# Side-chain replacements in a minibinder against the thioesterase YigI

The target is the medium/long-chain acyl-CoA thioesterase YigI. Nothing here was measured in a laboratory: the structures are modelled, and each effect on binding is called from a structure prediction model's confidence in the interface.

Target sequence: MDMTELGRQVLASQPFSVKLGAELLRLEDGEAELKLPLTRDLLQQHGYAHGGVVSYLADNALTFAGGSALGPDVLTAEFKINYMKGARGEALLARAHTLNSGRRMAVVQCTVYAIQNSGEEVPCAVAQGTIVTRT

Starting binder sequence: RKIVEVDLEYKFTFKYNGKLWALADVYAKDEDGEESLIAHIVIFQDDDGELKASIAIVDYDIDDVTEEELEELAQEFIEDDVLPYLNQ

Predicted structure:
Amino acid sequence: MDMTELGRQVLASQPFSVKLGAELLRLEDGEAELKLPLTRDLLQQHGYAHGGVVSYLADNALTFAGGSALGPDVLTAEFKINYMKGARGEALLARAHTLNSGRRMAVVQCTVYAIQNSGEEVPCAVAQGTIVTRT
Amino acid sequence: RKIVEVDLEYKFTFKYNGKLWALADVYAKDEDGEESLIAHIVIFQDDDGELKASIAIVDYDIDDVTEEELEELAQEFIEDDVLPYLNQ
């Protein structure tokens, strides 16, 4: 049993993540990978993933990666996201890693990919944020 | 449904970057014997080496189990399962 299994239990306690169908694929080596199948409910009016869904996945991935460094009681204090292209595919994949951490704060970076039917990962957004302990 | 029993199930303990982490699940049993998961208790070792508990609620509709009761279960988890693991 490991950090990934603990992270899956934590994800299951997030009502919004459960509603959306998010899956934690990995939480190890300072890296978090979250996958989100793209159902019709998550699309904007032109058939791309809604920007709010992309940002949700980036935010949660940053938080999981930062939390593995700081402890389970963390929040995203802020993050910035750049939407580089429209996200279209079978699923989104957010891959985050901690750049630096202290006692109460971690700086984390994330890339969001659109997963194609072929399995190809197409980068669609990048984010960086600050994760803090809730104290 | 009336809750007649609340139990803690130890899941696992591991080390990550030299610090200890542990998980237990809290189940509630109703008067018909049906069990449901109501919370996770996560124990982690902070930078000072102290064991801290984080309680993640899964079932927000359970009114019969108080935050104080969950905190007591978390302390029992530390004392009964996690500290003995550290001392082996």

## Strands 2 and 4, and the loop facing R103

Round 1 combines three replacements in the binder: Y16W, V42Y and D48M. Y16, on strand 2, packs against the target's M3 and S68 and hydrogen-bonds to the backbone of G30. V42, on strand 4, packs on L6 and P72, while D48, in a loop, forms a salt bridge with R103. The triple variant is predicted to bind much more weakly than the starting design, which stays in place. The model finds no reliable pose, so the new contacts are unknown. Methionine has no charge to pair with R103, which may contribute, but the three effects cannot be separated.

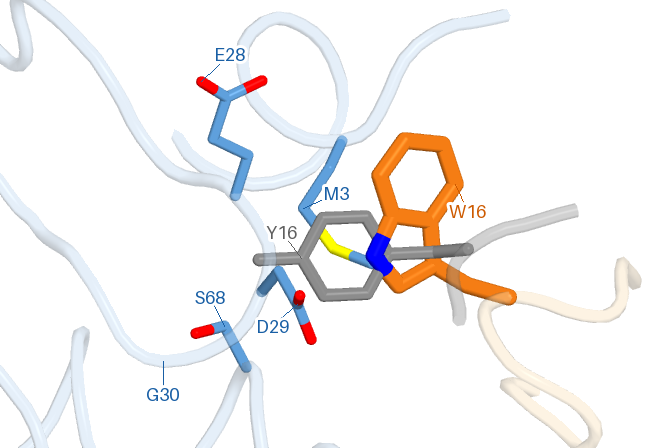
Y16W, with the old side chain in gray, the new one in orange and the target's M3, E28, D29, G30 and S68 in blue. These views use one predicted model apiece and draw its polar contacts as dashes; only those that persist from model to model count as bonds in the text.

Round 2 returns to the starting design and pairs Y16M with H40N. Y16 has the contacts just described; H40, on strand 4, packs on the target's Q9 and hydrogen-bonds to its backbone. This pair, too, is predicted to bind much more weakly and is dropped. Its placement on the target is too uncertain to read contacts. Methionine cannot replace the tyrosine's side-chain hydrogen bond, a possible factor, though H40N changes at the same time.

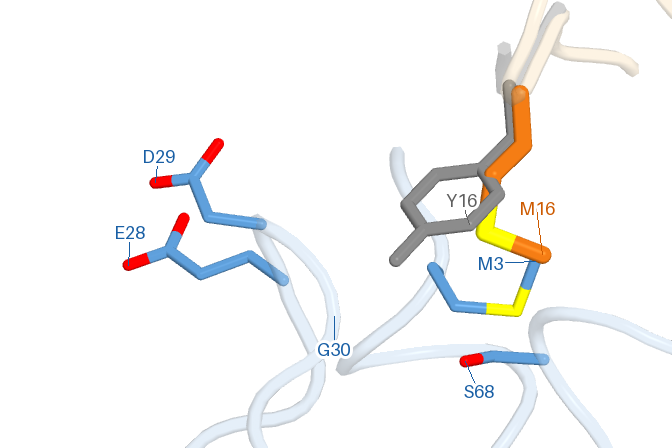
Y16M laid onto the earlier design's pose, with the target's M3, E28, D29, G30 and S68.

Round 3 tests F44L with D47G. F44, on strand 4, packs on the target's G71 and P72; D47, in the following loop, only grazes R103. Again the prediction is much weaker binding, and the starting design remains the best design so far. No dependable pose emerges. Leucine is smaller than phenylalanine and not aromatic, so it may cover G71 and P72 less well, but the part played by D47G is unresolved.

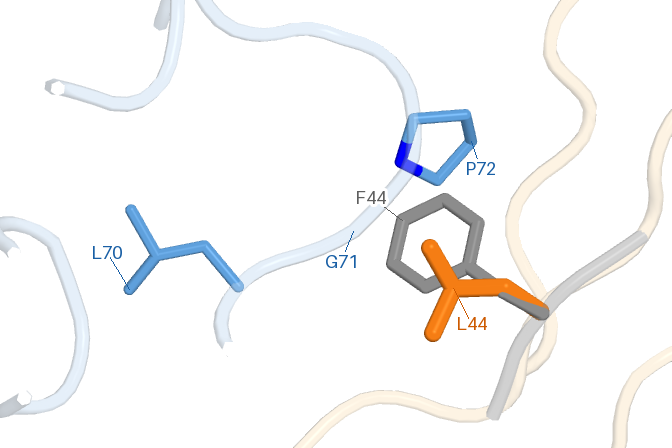
F44L laid onto the earlier design's pose, with the target's L70, G71 and P72.

In round 4 the replacements are H40N and V42I. H40 touches Q9, and V42 packs on L6 and P72. The variant is predicted to bind more tightly than the starting design and becomes the best design so far. N40 now hydrogen-bonds to the target's S13, while I42 keeps the contacts with L6 and P72. Isoleucine's slightly larger nonpolar side chain may suit that greasy patch, although the pair does not show which replacement helps.

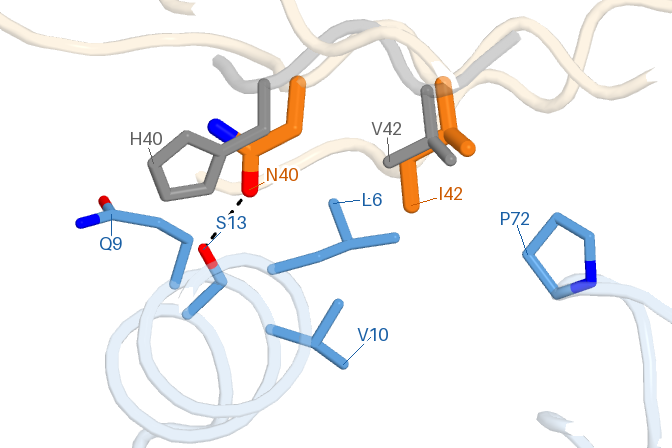
V42I and H40N, with the target's L6, Q9, V10, S13 and P72.

## Strand 2 and the strand 5 edge

Round 5 makes one replacement, T13A. T13 sits on strand 2 but has no lasting contact with the target. The change is predicted to bind more tightly, and it is carried forward. A13 makes no lasting contact either, so the interface does not explain the gain.

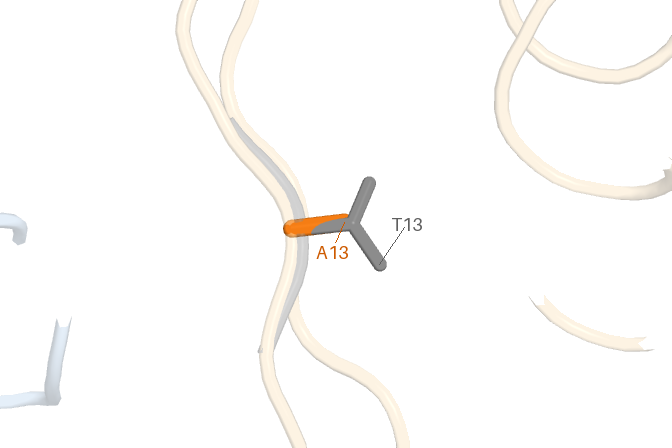
T13A, with no target residue close enough to be drawn.

Round 6 joins F12Y and S54D. F12, on strand 2, packs on the target's M1, E5 and L6. S54, on strand 5, packs on P72 and hydrogen-bonds to D73. The double variant is predicted to bind much more weakly, so the best design so far is kept. The model cannot place it with confidence. An aspartate at 54 would bring a negative charge toward the acidic D73, a plausible source of trouble, but F12Y cannot be judged separately.

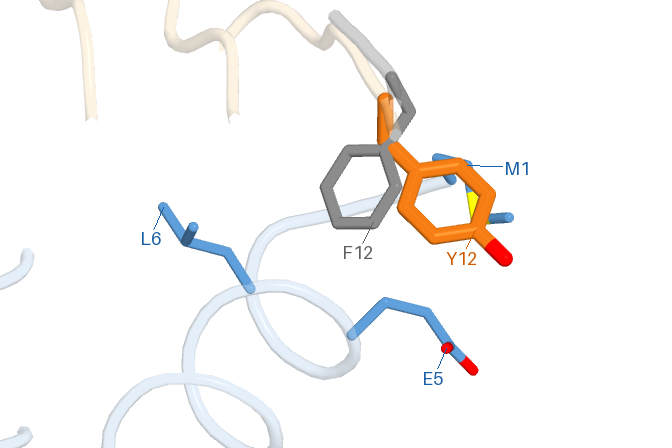
F12Y laid onto the earlier design's pose, with the target's M1, E5 and L6.

Round 7 replaces N40 with leucine and A56 with glutamine. In the current model N40 merely brushes Q9 and S13, and A56, on strand 5, has no lasting target contact. Together, N40L and A56Q are predicted to bind more tightly and become part of the best design so far. L40 packs on the target's V10 and S13, and the side chain of Q56 hydrogen-bonds to the backbone of P72. Nonpolar contact with V10 and the added hydrogen bond are both likely contributors, in unknown shares.

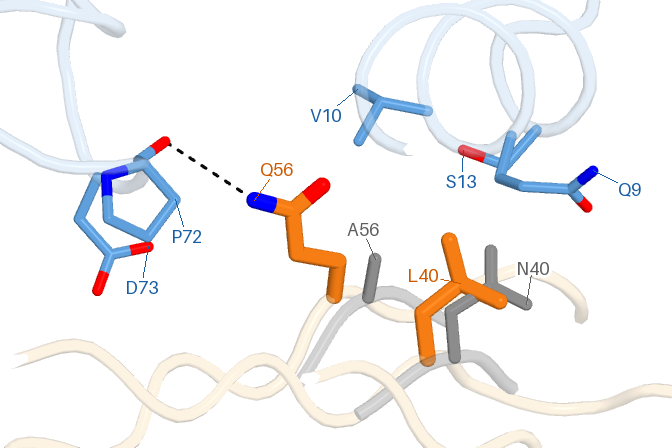
N40L and A56Q, with the target's Q9, V10, S13, P72 and D73.

Round 8 puts lysine at two positions, F14K and S54K. F14, on strand 2, packs on M1, D2, M3 and L6; S54 touches P72 and D73. The variant is expected to bind much more weakly and is set aside. The binder shifts on the target: K14 retains only a light touch on M1, F12 loses E5, and Y16 loses S68. K54 does form a salt bridge with D73, but it also lies near the like-charged R134. Lysine is a poor substitute for a nonpolar ring beside M3 and L6, which may outweigh the new salt bridge.

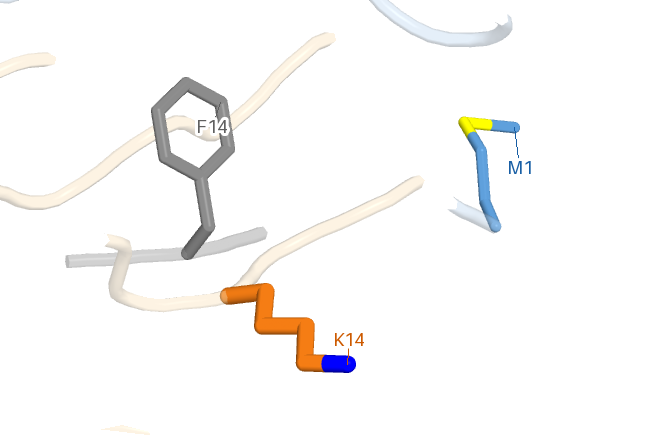
F14K, with the old binder laid onto the new pose and the target's M1 drawn.

## Strand 2 beside the target's first helix

Round 9 brings Y16S, D25Q and I57G. Y16 packs on M3 and S68 and hydrogen-bonds to the backbone of D29; D25, on strand 3, and I57, in a loop, have no lasting target contact. The trio is predicted to bind more tightly and is carried forward. S16 just brushes M3 and D29, and G57 comes near S13, while Q25 hydrogen-bonds to Q9. Elsewhere, the binder's Y10 gains packing on M1 and E5 and a hydrogen bond to E5, whereas F14 loses M1 and L40 loses S13. The new polar contacts may offset what Y16 gives up, but the three replacements are not separated.

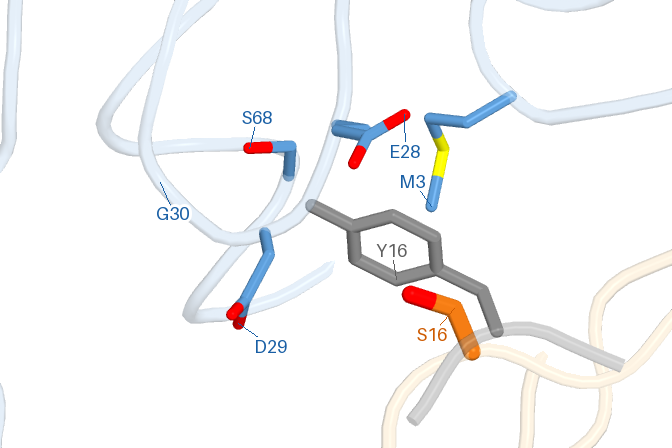
Y16S, with the target's M3, E28, D29, G30 and S68.

Round 10 pairs F14A with I42T. F14 now packs on D2, M3 and L6, and I42 on L6 and P72. Predicted binding is much weaker, so neither replacement is kept. The model no longer settles on a pose. Both changes remove nonpolar surface near L6, a likely reason for the loss.

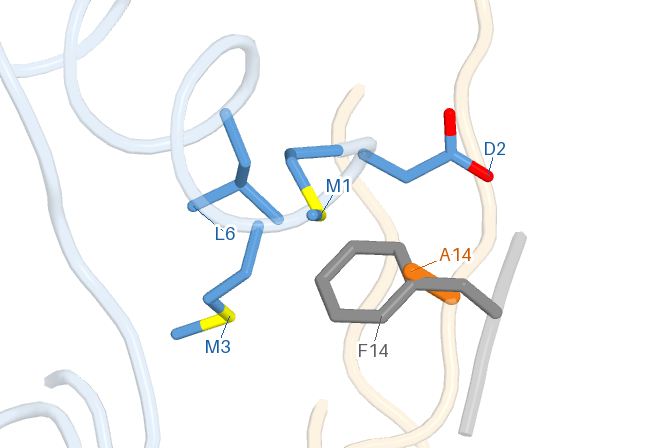
F14A, with the target's M1, D2, M3 and L6.

Round 11 combines F14A with S16D. F14 has the same three contacts, and S16 lightly touches M3 and D29. This variant also is predicted to bind much more weakly, and the best design so far stands. Its contacts cannot be read reliably. Alanine gives up the ring's packing surface, while D16 could place a negative charge near the acidic D29; either may matter.

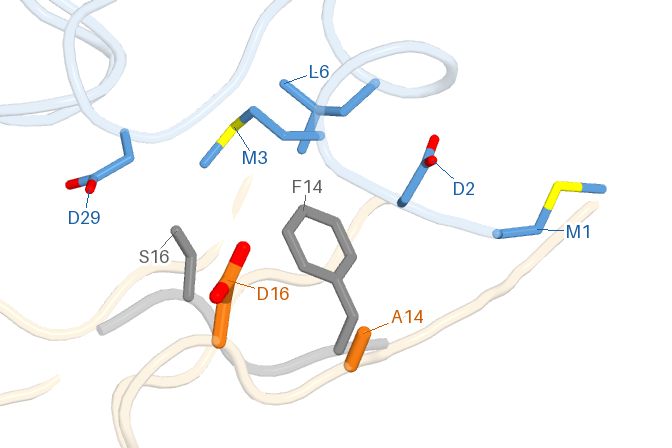
F14A and S16D laid onto the earlier design's pose, with the target's M1, D2, M3, L6 and D29.

Round 12 tries Y10I and S54N. Y10, in the loop before strand 2, packs on M1, E5 and Q9 and hydrogen-bonds to E5; S54 packs on P72 and hydrogen-bonds to D73. The pair is predicted to bind more weakly and is not adopted. I10 has no lasting target contact, and N54 packs on P72 and D73 without the former hydrogen bond. Isoleucine's side chain cannot hydrogen-bond to E5, which may explain part of the loss.

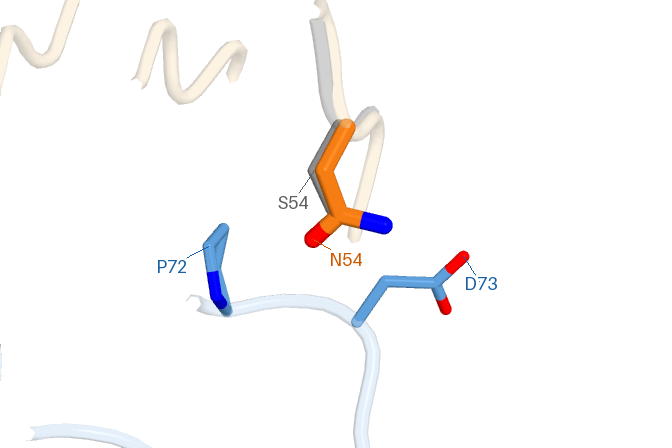
S54N, with the target's P72 and D73.

Round 13 introduces F14M, L40K and I42L. F14 packs on D2, M3 and L6; L40 on Q9 and V10; I42 on L6 and P72. The result is much weaker predicted binding, and the best design so far is unchanged. No trustworthy pose is available. Lysine's charge is a poor match for V10, but the other two replacements remain nonpolar and their effects are unclear.

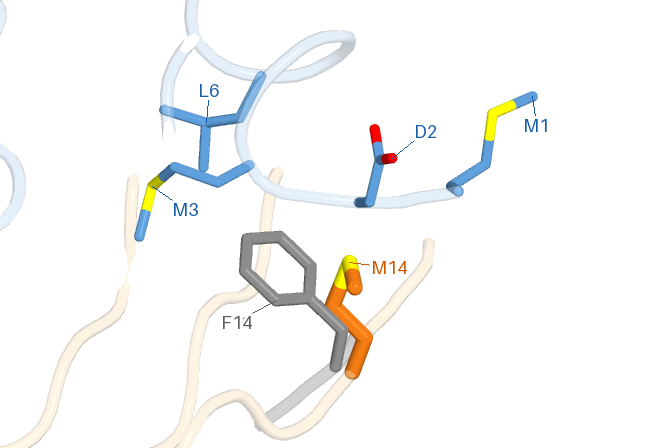
F14M laid onto the earlier design's pose, with the target's M1, D2, M3 and L6.

## Strands 2, 3 and 4 around L6 and Q9

Round 14 carries F12H, A22Y and L23W. F12 packs on M1, E5 and L6; A22, on strand 3, barely reaches L6; its neighbor L23 packs on L6 and Q9. The trio is predicted to bind more weakly and is discarded. W23 packs on E5, L6 and Q9, yet H12 and Y22 have no lasting contact, and Y10 loses M1 and E5. Histidine is more polar than phenylalanine and may suit M1 and L6 less well.

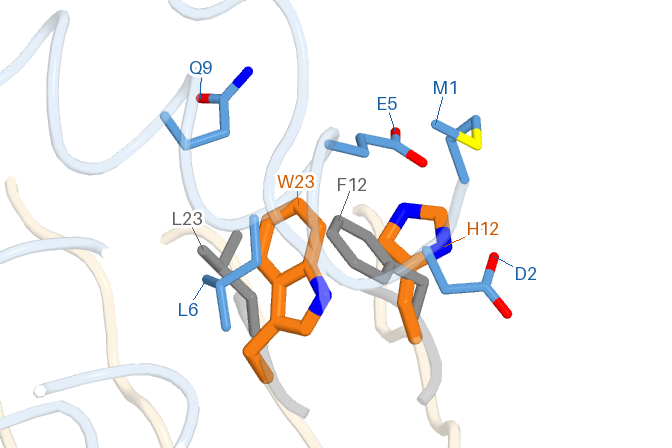
L23W and F12H, with the target's M1, D2, E5, L6 and Q9.

Round 15 tests F14A with Q25D. F14 packs on D2, M3 and L6, and Q25 hydrogen-bonds to Q9. The variant is predicted to bind much more weakly, leaving the best design so far in place. A14 has no lasting contact, D25 only skims Q9, and Y10 loses M1 and E5, though F44 gains L70. The missing phenylalanine surface probably contributes, alongside the lost hydrogen bond.

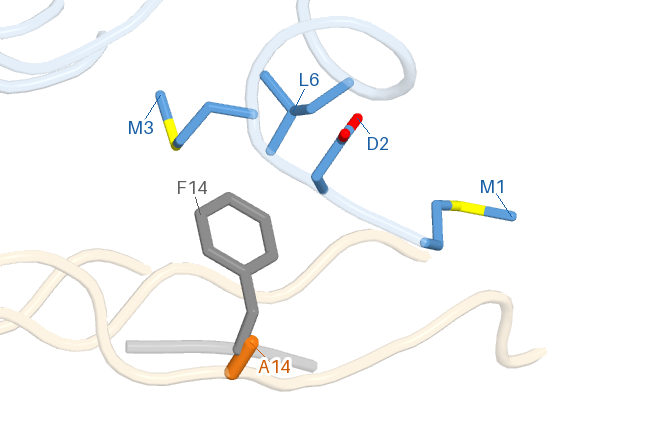
F14A, with the target's M1, D2, M3 and L6.

Round 16 groups F14Q, A22R and L40F. F14 packs on D2, M3 and L6, A22 lightly touches L6, and L40 packs on Q9 and V10. Predicted binding falls greatly, and all three are rejected. The model gives no firm pose. Polar Q14 and charged R22 both seem ill-suited to the nonpolar L6, but neither is isolated.

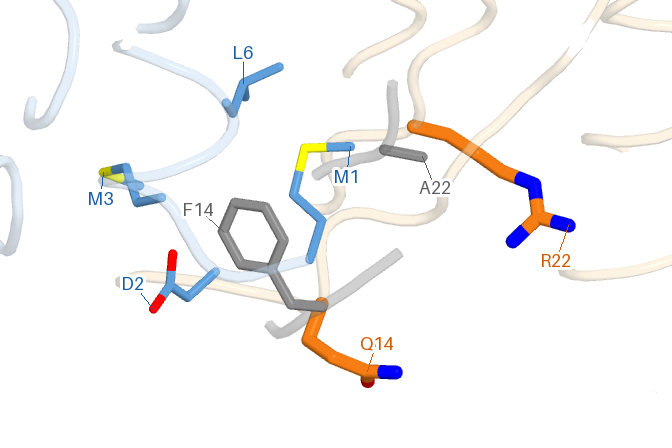
F14Q and A22R, with the target's M1, D2, M3 and L6.

Round 17 joins Y10W and F44K. Y10 packs on M1, E5 and Q9 and hydrogen-bonds to E5; F44 packs on G71 and P72. The pair is predicted to bind much more weakly and is not carried forward. Its pose is unreliable. Replacing a nonpolar ring with charged lysine beside P72 is a likely problem, while the effect of Y10W stays open.

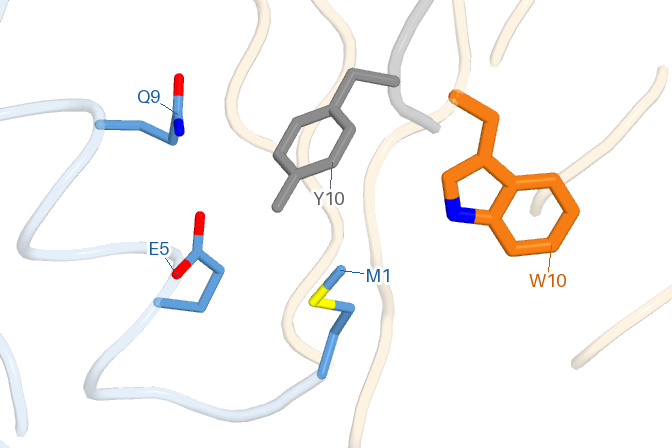
Y10W laid onto the earlier design's pose, with the target's M1, E5 and Q9.

## The D73 contact and the strand 2–3 face

Round 18 makes S54D alone. S54 packs on P72 and hydrogen-bonds to D73. This single replacement is predicted to bind much more weakly, so serine stays. The model loses confidence in the pose. Repulsion between D54 and the target's D73 is a likely cause.

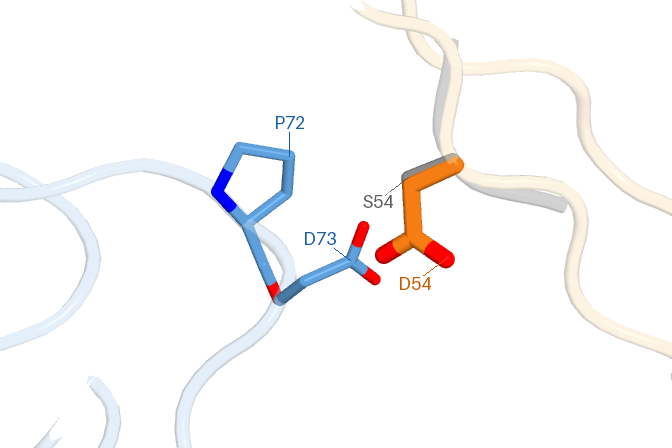
S54D laid onto the earlier design's pose, with the target's P72 and D73.

Round 19 replaces F14 with histidine and W21 with lysine. F14 packs on D2, M3 and L6, and W21, on strand 3, spans M3, L6, S68, G71 and P72. F14H and W21K together are predicted to bind much more weakly and are not kept. No clear pose remains. Losing tryptophan's broad nonpolar surface probably hurts, though F14H may also contribute.

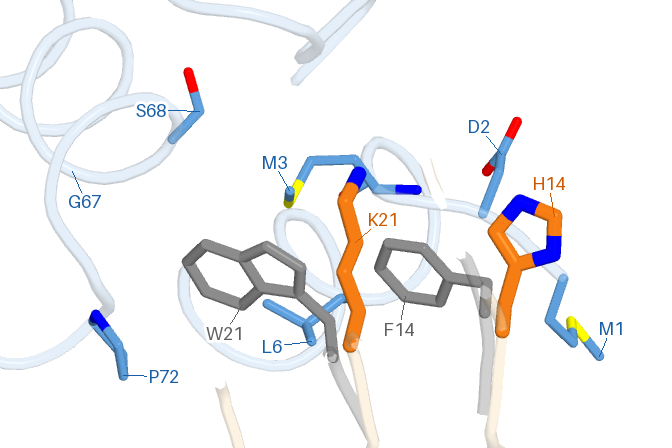
W21K and F14H laid onto the earlier design's pose, with the target's M1, D2, M3, L6, G67, S68 and P72.

The overall best is therefore the design from round 9. It carries T13A, Y16S, D25Q, H40L, V42I, A56Q and I57G relative to the start, and is predicted to bind much more tightly.

Final binder sequence: RKIVEVDLEYKFAFKSNGKLWALAQVYAKDEDGEESLIALIIIFQDDDGELKASIQGVDYDIDDVTEEELEELAQEFIEDDVLPYLNQ

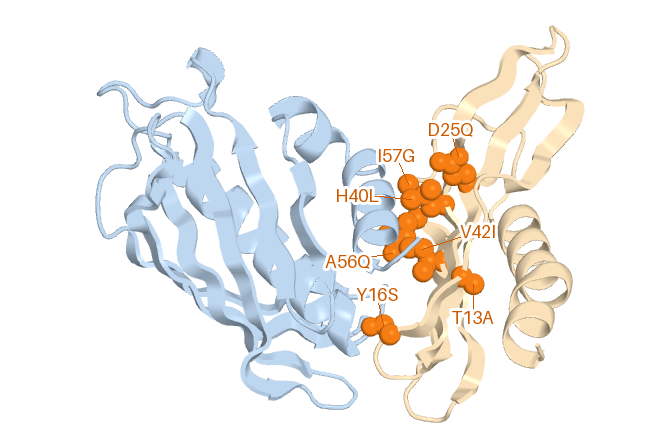
The whole final complex, with the target pale blue, the binder pale orange and the side chains that differ from the start as orange spheres.

## What this target wants from a binder

The predictions favor a nonpolar, largely aromatic center. F12, F14 and W21 cover M1, M3 and L6, with W21 reaching P72, where F44 also packs. At 14, lysine, alanine, methionine, glutamine and histidine all appear in losing rounds, always with other replacements, so phenylalanine is the favored choice without a clean single test. The evidence for F12, W21 and F44 is likewise combined.

Position 42 favors a compact nonpolar side chain, with isoleucine in the best design, and leucine at 40 suits V10. Around this center, polar groups have specific partners: Y10 with E5, Q25 with Q9, Q56 with the backbone of P72, and D48 with R103. Position 16 does not need a large side chain, since serine is accepted there alongside D25Q and I57G.

The clearest warning is at 54: keep serine near D73 and avoid aspartate, which is predicted to weaken binding greatly even on its own. More tentatively, avoid charge or lost nonpolar surface around L6 and P72. T13A is a predicted gain that the contacts do not explain, so it offers no general rule.